Q: How can a nanobody grip a site that combines a helix rich in small side chains with a strand of mixed polar and greasy ones? The target is UPF0237 protein FPFC_010630 from Fructobacillus, possibly a single domain of it: MIKAVVTVVGQDQTGIVAGIATTLAKHGVNILDMSQTIMSETFTMSMLVALDAADSFDDIYAAVKEEGARLGVTVHVQRQEIFDTMAHI

The starting nanobody is: QLQLVESGGGLVQAGGSLRLSCTASGSFNVGGWFRQGPGKEREFVAVIDVKSGSTYYVDSVKGRFTISRDNAKNTLYLQMNSLKSEDTAVYYCAALPSGRGPSSMYWGKGTRVTVSS

The two are predicted to dock like this:
Amino acid sequence: MIKAVVTVVGQDQTGIVAGIATTLAKHGVNILDMSQTIMSETFTMSMLVALDAADSFDDIYAAVKEEGARLGVTVHVQRQEIFDTMAHI
Amino acid sequence: QLQLVESGGGLVQAGGSLRLSCTASGSFNVGGWFRQGPGKEREFVAVIDVKSGSTYYVDSVKGRFTISRDNAKNTLYLQMNSLKSEDTAVYYCAALPSGRGPSSMYWGKGTRVTVSS
Repeated sequence: MIKAVVTVVGQDQTGIVAGIATTLAKHGVNILDMSQTIMSETFTMSMLVALDAADSFDDIYAAVKEEGARLGVTVHVQRQEIFDTMAHI
Repeated sequence: QLQLVESGGGLVQAGGSLRLSCTASGSFNVGGWFRQGPGKEREFVAVIDVKSGSTYYVDSVKGRFTISRDNAKNTLYLQMNSLKSEDTAVYYCAALPSGRGPSSMYWGKGTRVTVSS
């Protein structure tokens, strides 16, 4: 399981959360958490998501960027690296 | 500070139905349901954009579960039909509060749903 952060930036409008969430689920991506900031008309959202396999990352990235374009927002997806060495805490 | 209280969980036979409710202490822009099965990560189930009414579901519950809301009561619902044993989980209500500025999703304490065969 690979964790990633989906970041959305654009004008505040209805349907952004639902549209991005729909696209993620079509690719088997689980949404773990989300946060948002709305300032004036600017919408920013971050979603923590989980992917089953790293080899689907490019397809998921392309799909959510395409959905972002349809919604008029900018989308980025960045993998979170999980470090296995707990001795460094 | 948004407070969320779930209710409606319980024991139900496979093929049965339950309706979950979640009452929020204030208004919210996005409402959702998540669940956590034994030994699993919390997973997304359904979300509703409160203003537009647009809904979205994870594929495994599509056609069986319906998310809805009553804006006057700040209440979120999840109607669960045709329940399966794999639906057994603690179900969490979640919401993004209305208003401007930074906000994070708020979570309820959860309500347990057990589906027996």

A: It has to fit the nonpolar surfaces while giving buried polar groups hydrogen-bond partners. All structures and outcomes here are computed from modelled interfaces, not measured. Numbering is sequential along each chain, with no antibody scheme.

Q: What does the binder mutation L96I do?

A: The candidate ranks lower than the start, which remains the working design. Neither is placed reliably on the target, so contacts cannot explain why.

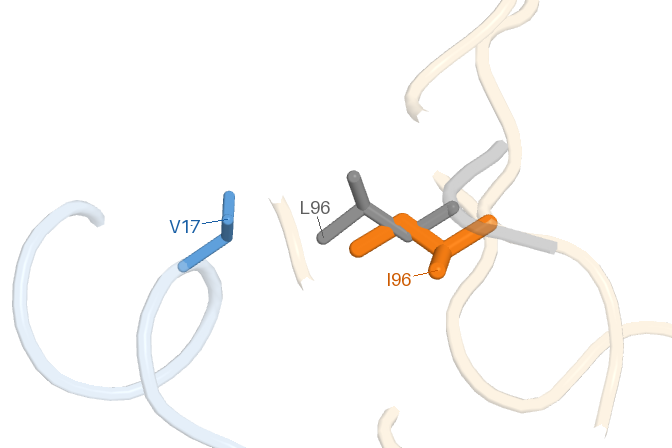
L96I near target V17, with the old binder laid onto the new pose (old side chain gray, new orange, target residues blue). In every panel, a dashed line is a polar contact in that particular model; the description keeps to bonds found in a majority of the models.

Q: And S104N?

A: It ranks about level and is not kept. N104 only grazes target M34 and S35.

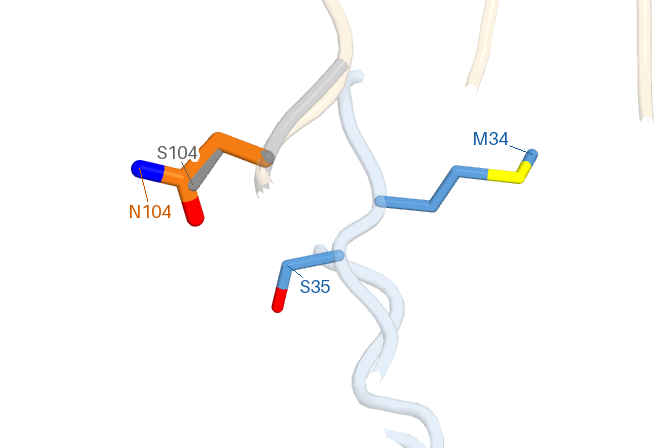
S104N beside target M34 and S35.

Q: What about Y56V?

A: The predicted effect is strongly positive, and this becomes the working design. A previously uncertain placement is now defined, with V56 against target A18 and A21. Alanines make a shallow nonpolar patch, which compact valine probably fits better than bulky tyrosine.

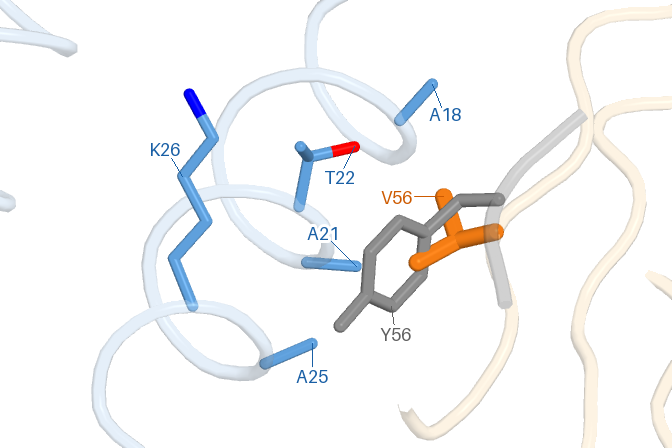
Y56V with target A18, A21, T22, A25 and K26.

Q: How does L96I fare on this background?

A: It scores far below the working design. L96 rests against target M34, S35 and Q36, whereas the isoleucine candidate has no dependable placement. The side chains are isomers, so shape seems to matter beyond greasiness.

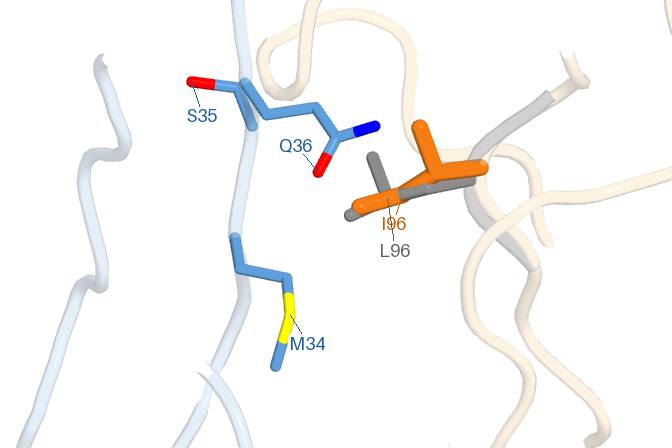
L96I laid onto the earlier design's pose, by target M34, S35 and Q36.

Q: And L96Y?

A: It ranks far lower. Leucine's packing on the target strand gives way to an uncertain placement, perhaps because the ring needs more room.

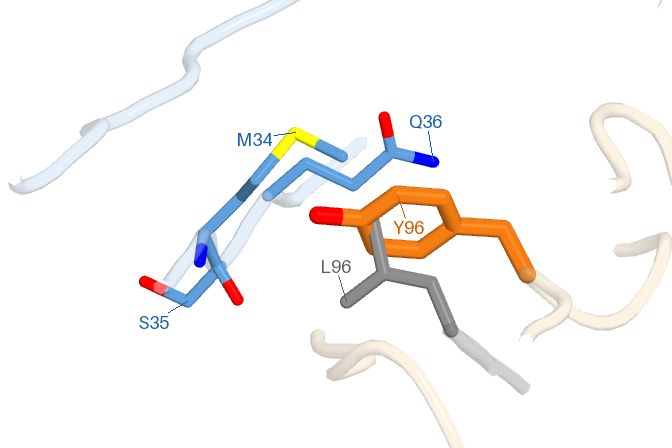
L96Y with target M34, S35 and Q36.

Q: What of S54Q with S103N?

A: The pair comes out ahead in the prediction and is carried forward. Q54 lies against target A18, which serine only brushed, while position 103 keeps its backbone hydrogen bond to target Q36. Binder R100 takes over from G101 in bonding to target I38's backbone and also packs there, and binder E41 meets target M1. Glutamine's reach may help, but neither mutation is isolated.

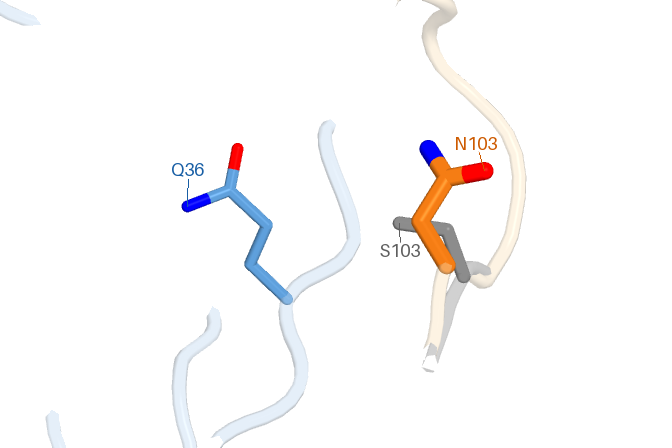
S103N beside target Q36.

Q: What happens with L96P and R100Y?

A: They are predicted to be very damaging. Beforehand, L96 contacts target M34 and Q36, and R100 packs and hydrogen-bonds at target I38 and S40. Afterwards, no clear binding mode emerges. Proline could distort the backbone, though either mutation may be responsible.

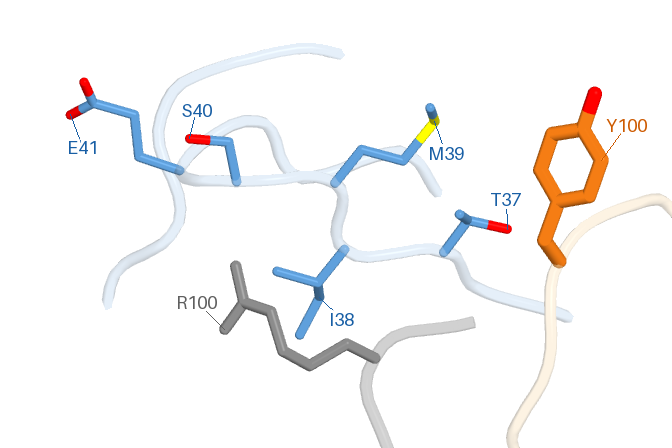
R100Y laid onto the earlier design's pose, along target T37 to E41.

Q: And L96D with N103S?

A: This candidate falls far behind in the prediction and cannot be placed reliably. Serine at 103 supports the backbone bond to target Q36 in an earlier design, so the likelier culprit is a charge where leucine meets target M34 and Q36.

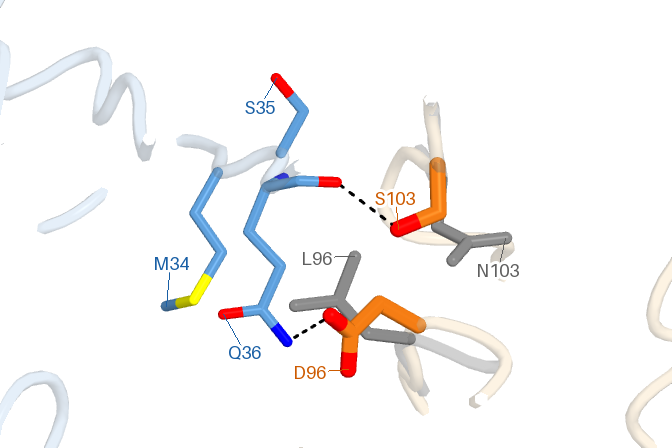
N103S and L96D with target M34, S35 and Q36.

Q: What does N103R do?

A: It ranks higher and joins the working design. The backbone bond to target Q36 persists. Binder K51 gains contact with target T14, while V56 loses target T22 and R100 stops packing against target S40. The arginine makes no new contact itself, so the cause is unclear.

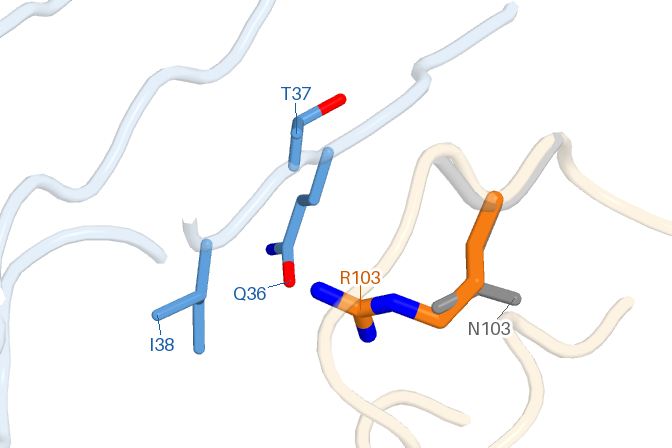
N103R with target Q36, T37 and I38.

Q: How about L96F with R103N?

A: The predicted effect is strongly negative. The placement turns uncertain, and with it the contacts at target M34 and Q36. R103N merely restores the previous working design, so the lost placement points to phenylalanine, presumably a poor fit for leucine's space.

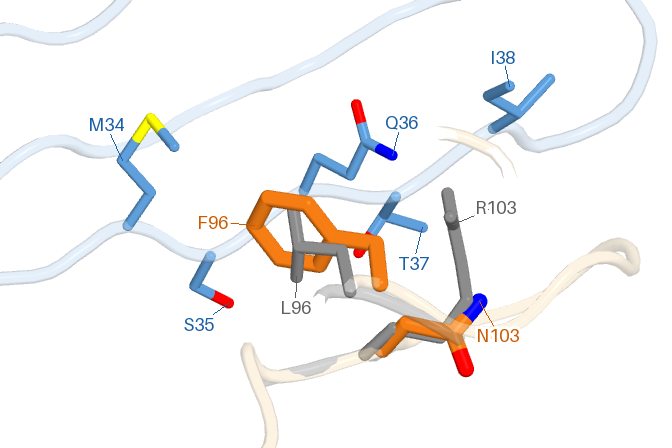
L96F and R103N along target M34 to I38.

Q: And V30M with R100S?

A: The pair scores far below the working design. M30 keeps valine's contact with target V17 and adds target M34, but S100 hardly reaches target I38 and loses arginine's hydrogen bonds to target I38 and S40. Binder G101 picks up the I38 bond, and K51 leaves target T14. Shortening residue 100 plausibly costs most, though it is not isolated.

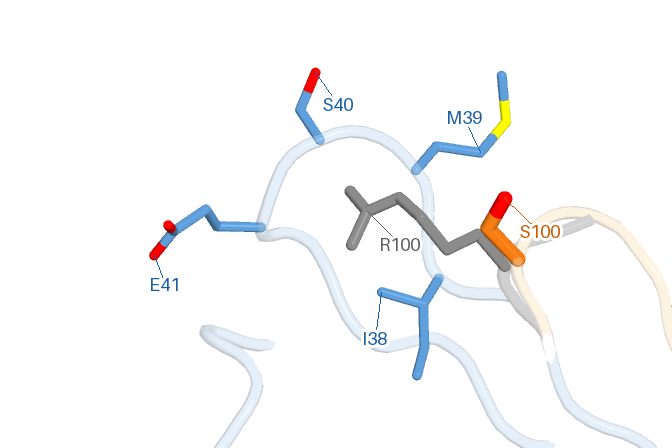
R100S with target I38, M39, S40 and E41.

Q: What about S52N with V56Y?

A: It ranks far lower, with no settled placement. S52 only skims target T14, whereas V56 sits on target A18 and A21. Given the earlier Y56V result, the returning tyrosine is the likely cause.

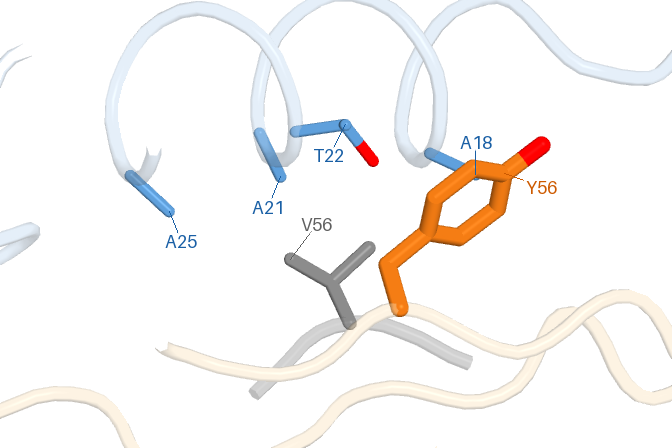
V56Y with target A18, A21, T22 and A25.

Q: What do V30Q and M105L do?

A: Together they score above the working design, and both are kept. Q30 still contacts target V17, and adds a hydrogen bond to target Q36 that valine's side chain cannot offer. L105 retains methionine's packing and backbone bond at target M34 and also reaches target D33. Binder V56 regains target T22, while K51 loses target T14 and L96 loses target M34. Either mutation could supply the gain.

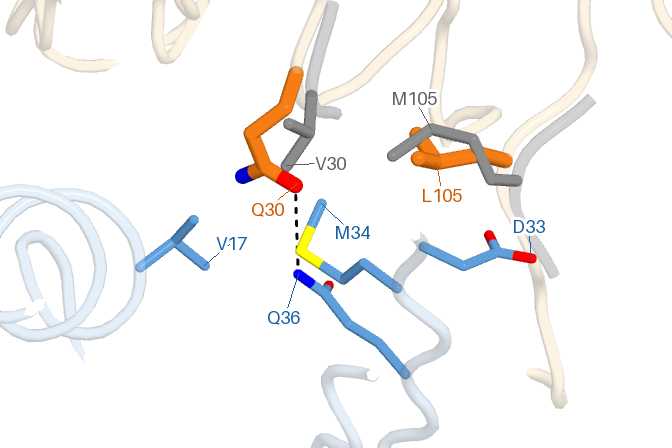
M105L and V30Q with target V17, D33, M34 and Q36.

Q: And L96D with R103D?

A: These come out far behind in the prediction. L96 packs against target Q36 and R103 bonds to its backbone, but with the aspartates no trustworthy arrangement appears. Stripping water from carboxylates may be costly here, though their separate shares are unknown.

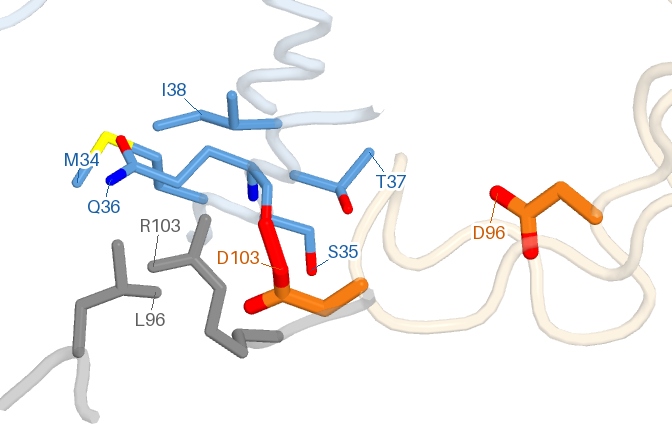
R103D and L96D along target M34 to I38.

Q: How does Q54Y fare?

A: Its predicted effect is negative, so glutamine stays. Tyrosine keeps the contact with target A18 and adds target G15, so the contacts don't explain the drop.

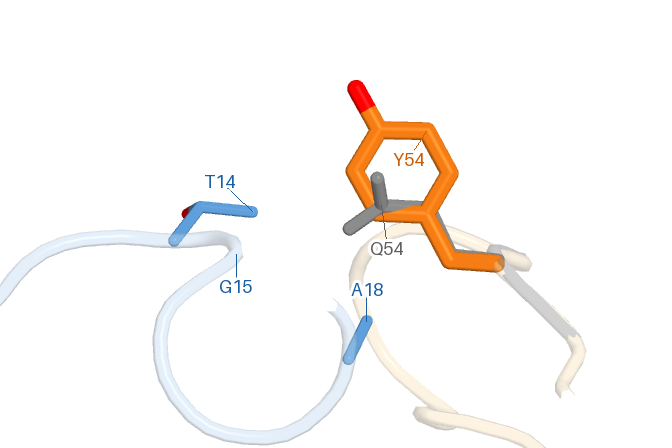
Q54Y with target T14, G15 and A18.

Q: And L105R?

A: It is predicted to be severely damaging. Leucine lies against target D33 and M34 and bonds to the latter's backbone, while arginine leaves the placement unresolved. Despite the nearby aspartate, this spot seems to prefer a nonpolar side chain.

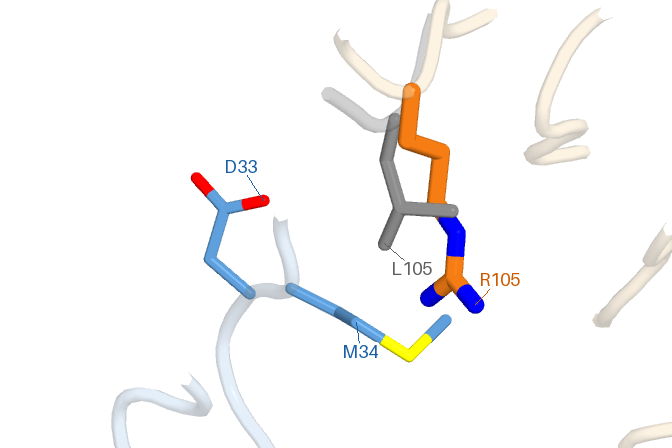
L105R laid onto the earlier design's pose, by target D33 and M34.

Q: Which design ranks highest overall?

A: The one carrying V30Q, S54Q, Y56V, S103R and M105L. It scores far above the start and has a confidently predicted interface: QLQLVESGGGLVQAGGSLRLSCTASGSFNQGGWFRQGPGKEREFVAVIDVKSGQTVYVDSVKGRFTISRDNAKNTLYLQMNSLKSEDTAVYYCAALPSGRGPRSLYWGKGTRVTVSS

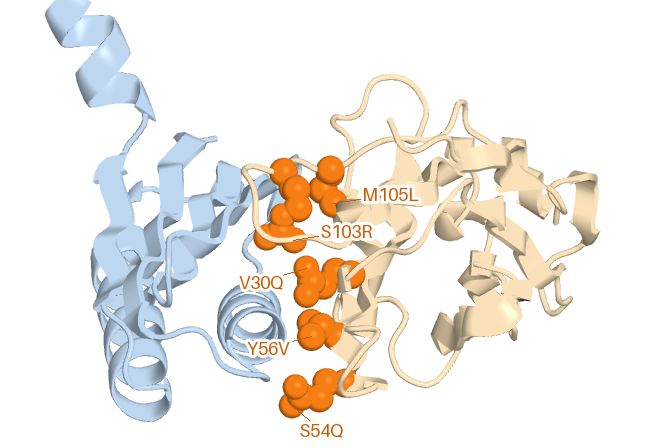
The final complex, with the target pale blue, the binder pale orange and side chains that differ from the start as orange spheres.

Q: What does this target want from a binder?

A: The predictions favor backbone pairing along its strand, with binder R100, R103 and L105 bonded to target I38, Q36 and M34 respectively, and P102 against target T37. Position 103 keeps its bond as serine, asparagine or arginine, with arginine preferred. The binder's framework also contributes: E41 forms a salt bridge with target K3, and R42 and F44 hydrogen-bond to target N30.

Among side chains, they favor compact valine at 56 against the helix alanines, leucine at 96, and a nonpolar residue at 105. Glutamines at 30 and 54 fit too, though each arrives alongside another mutation. They disfavor tyrosine at 54 or 56, arginine at 105, and every candidate that replaces L96 or R100, although R100 only ever changes as part of a pair.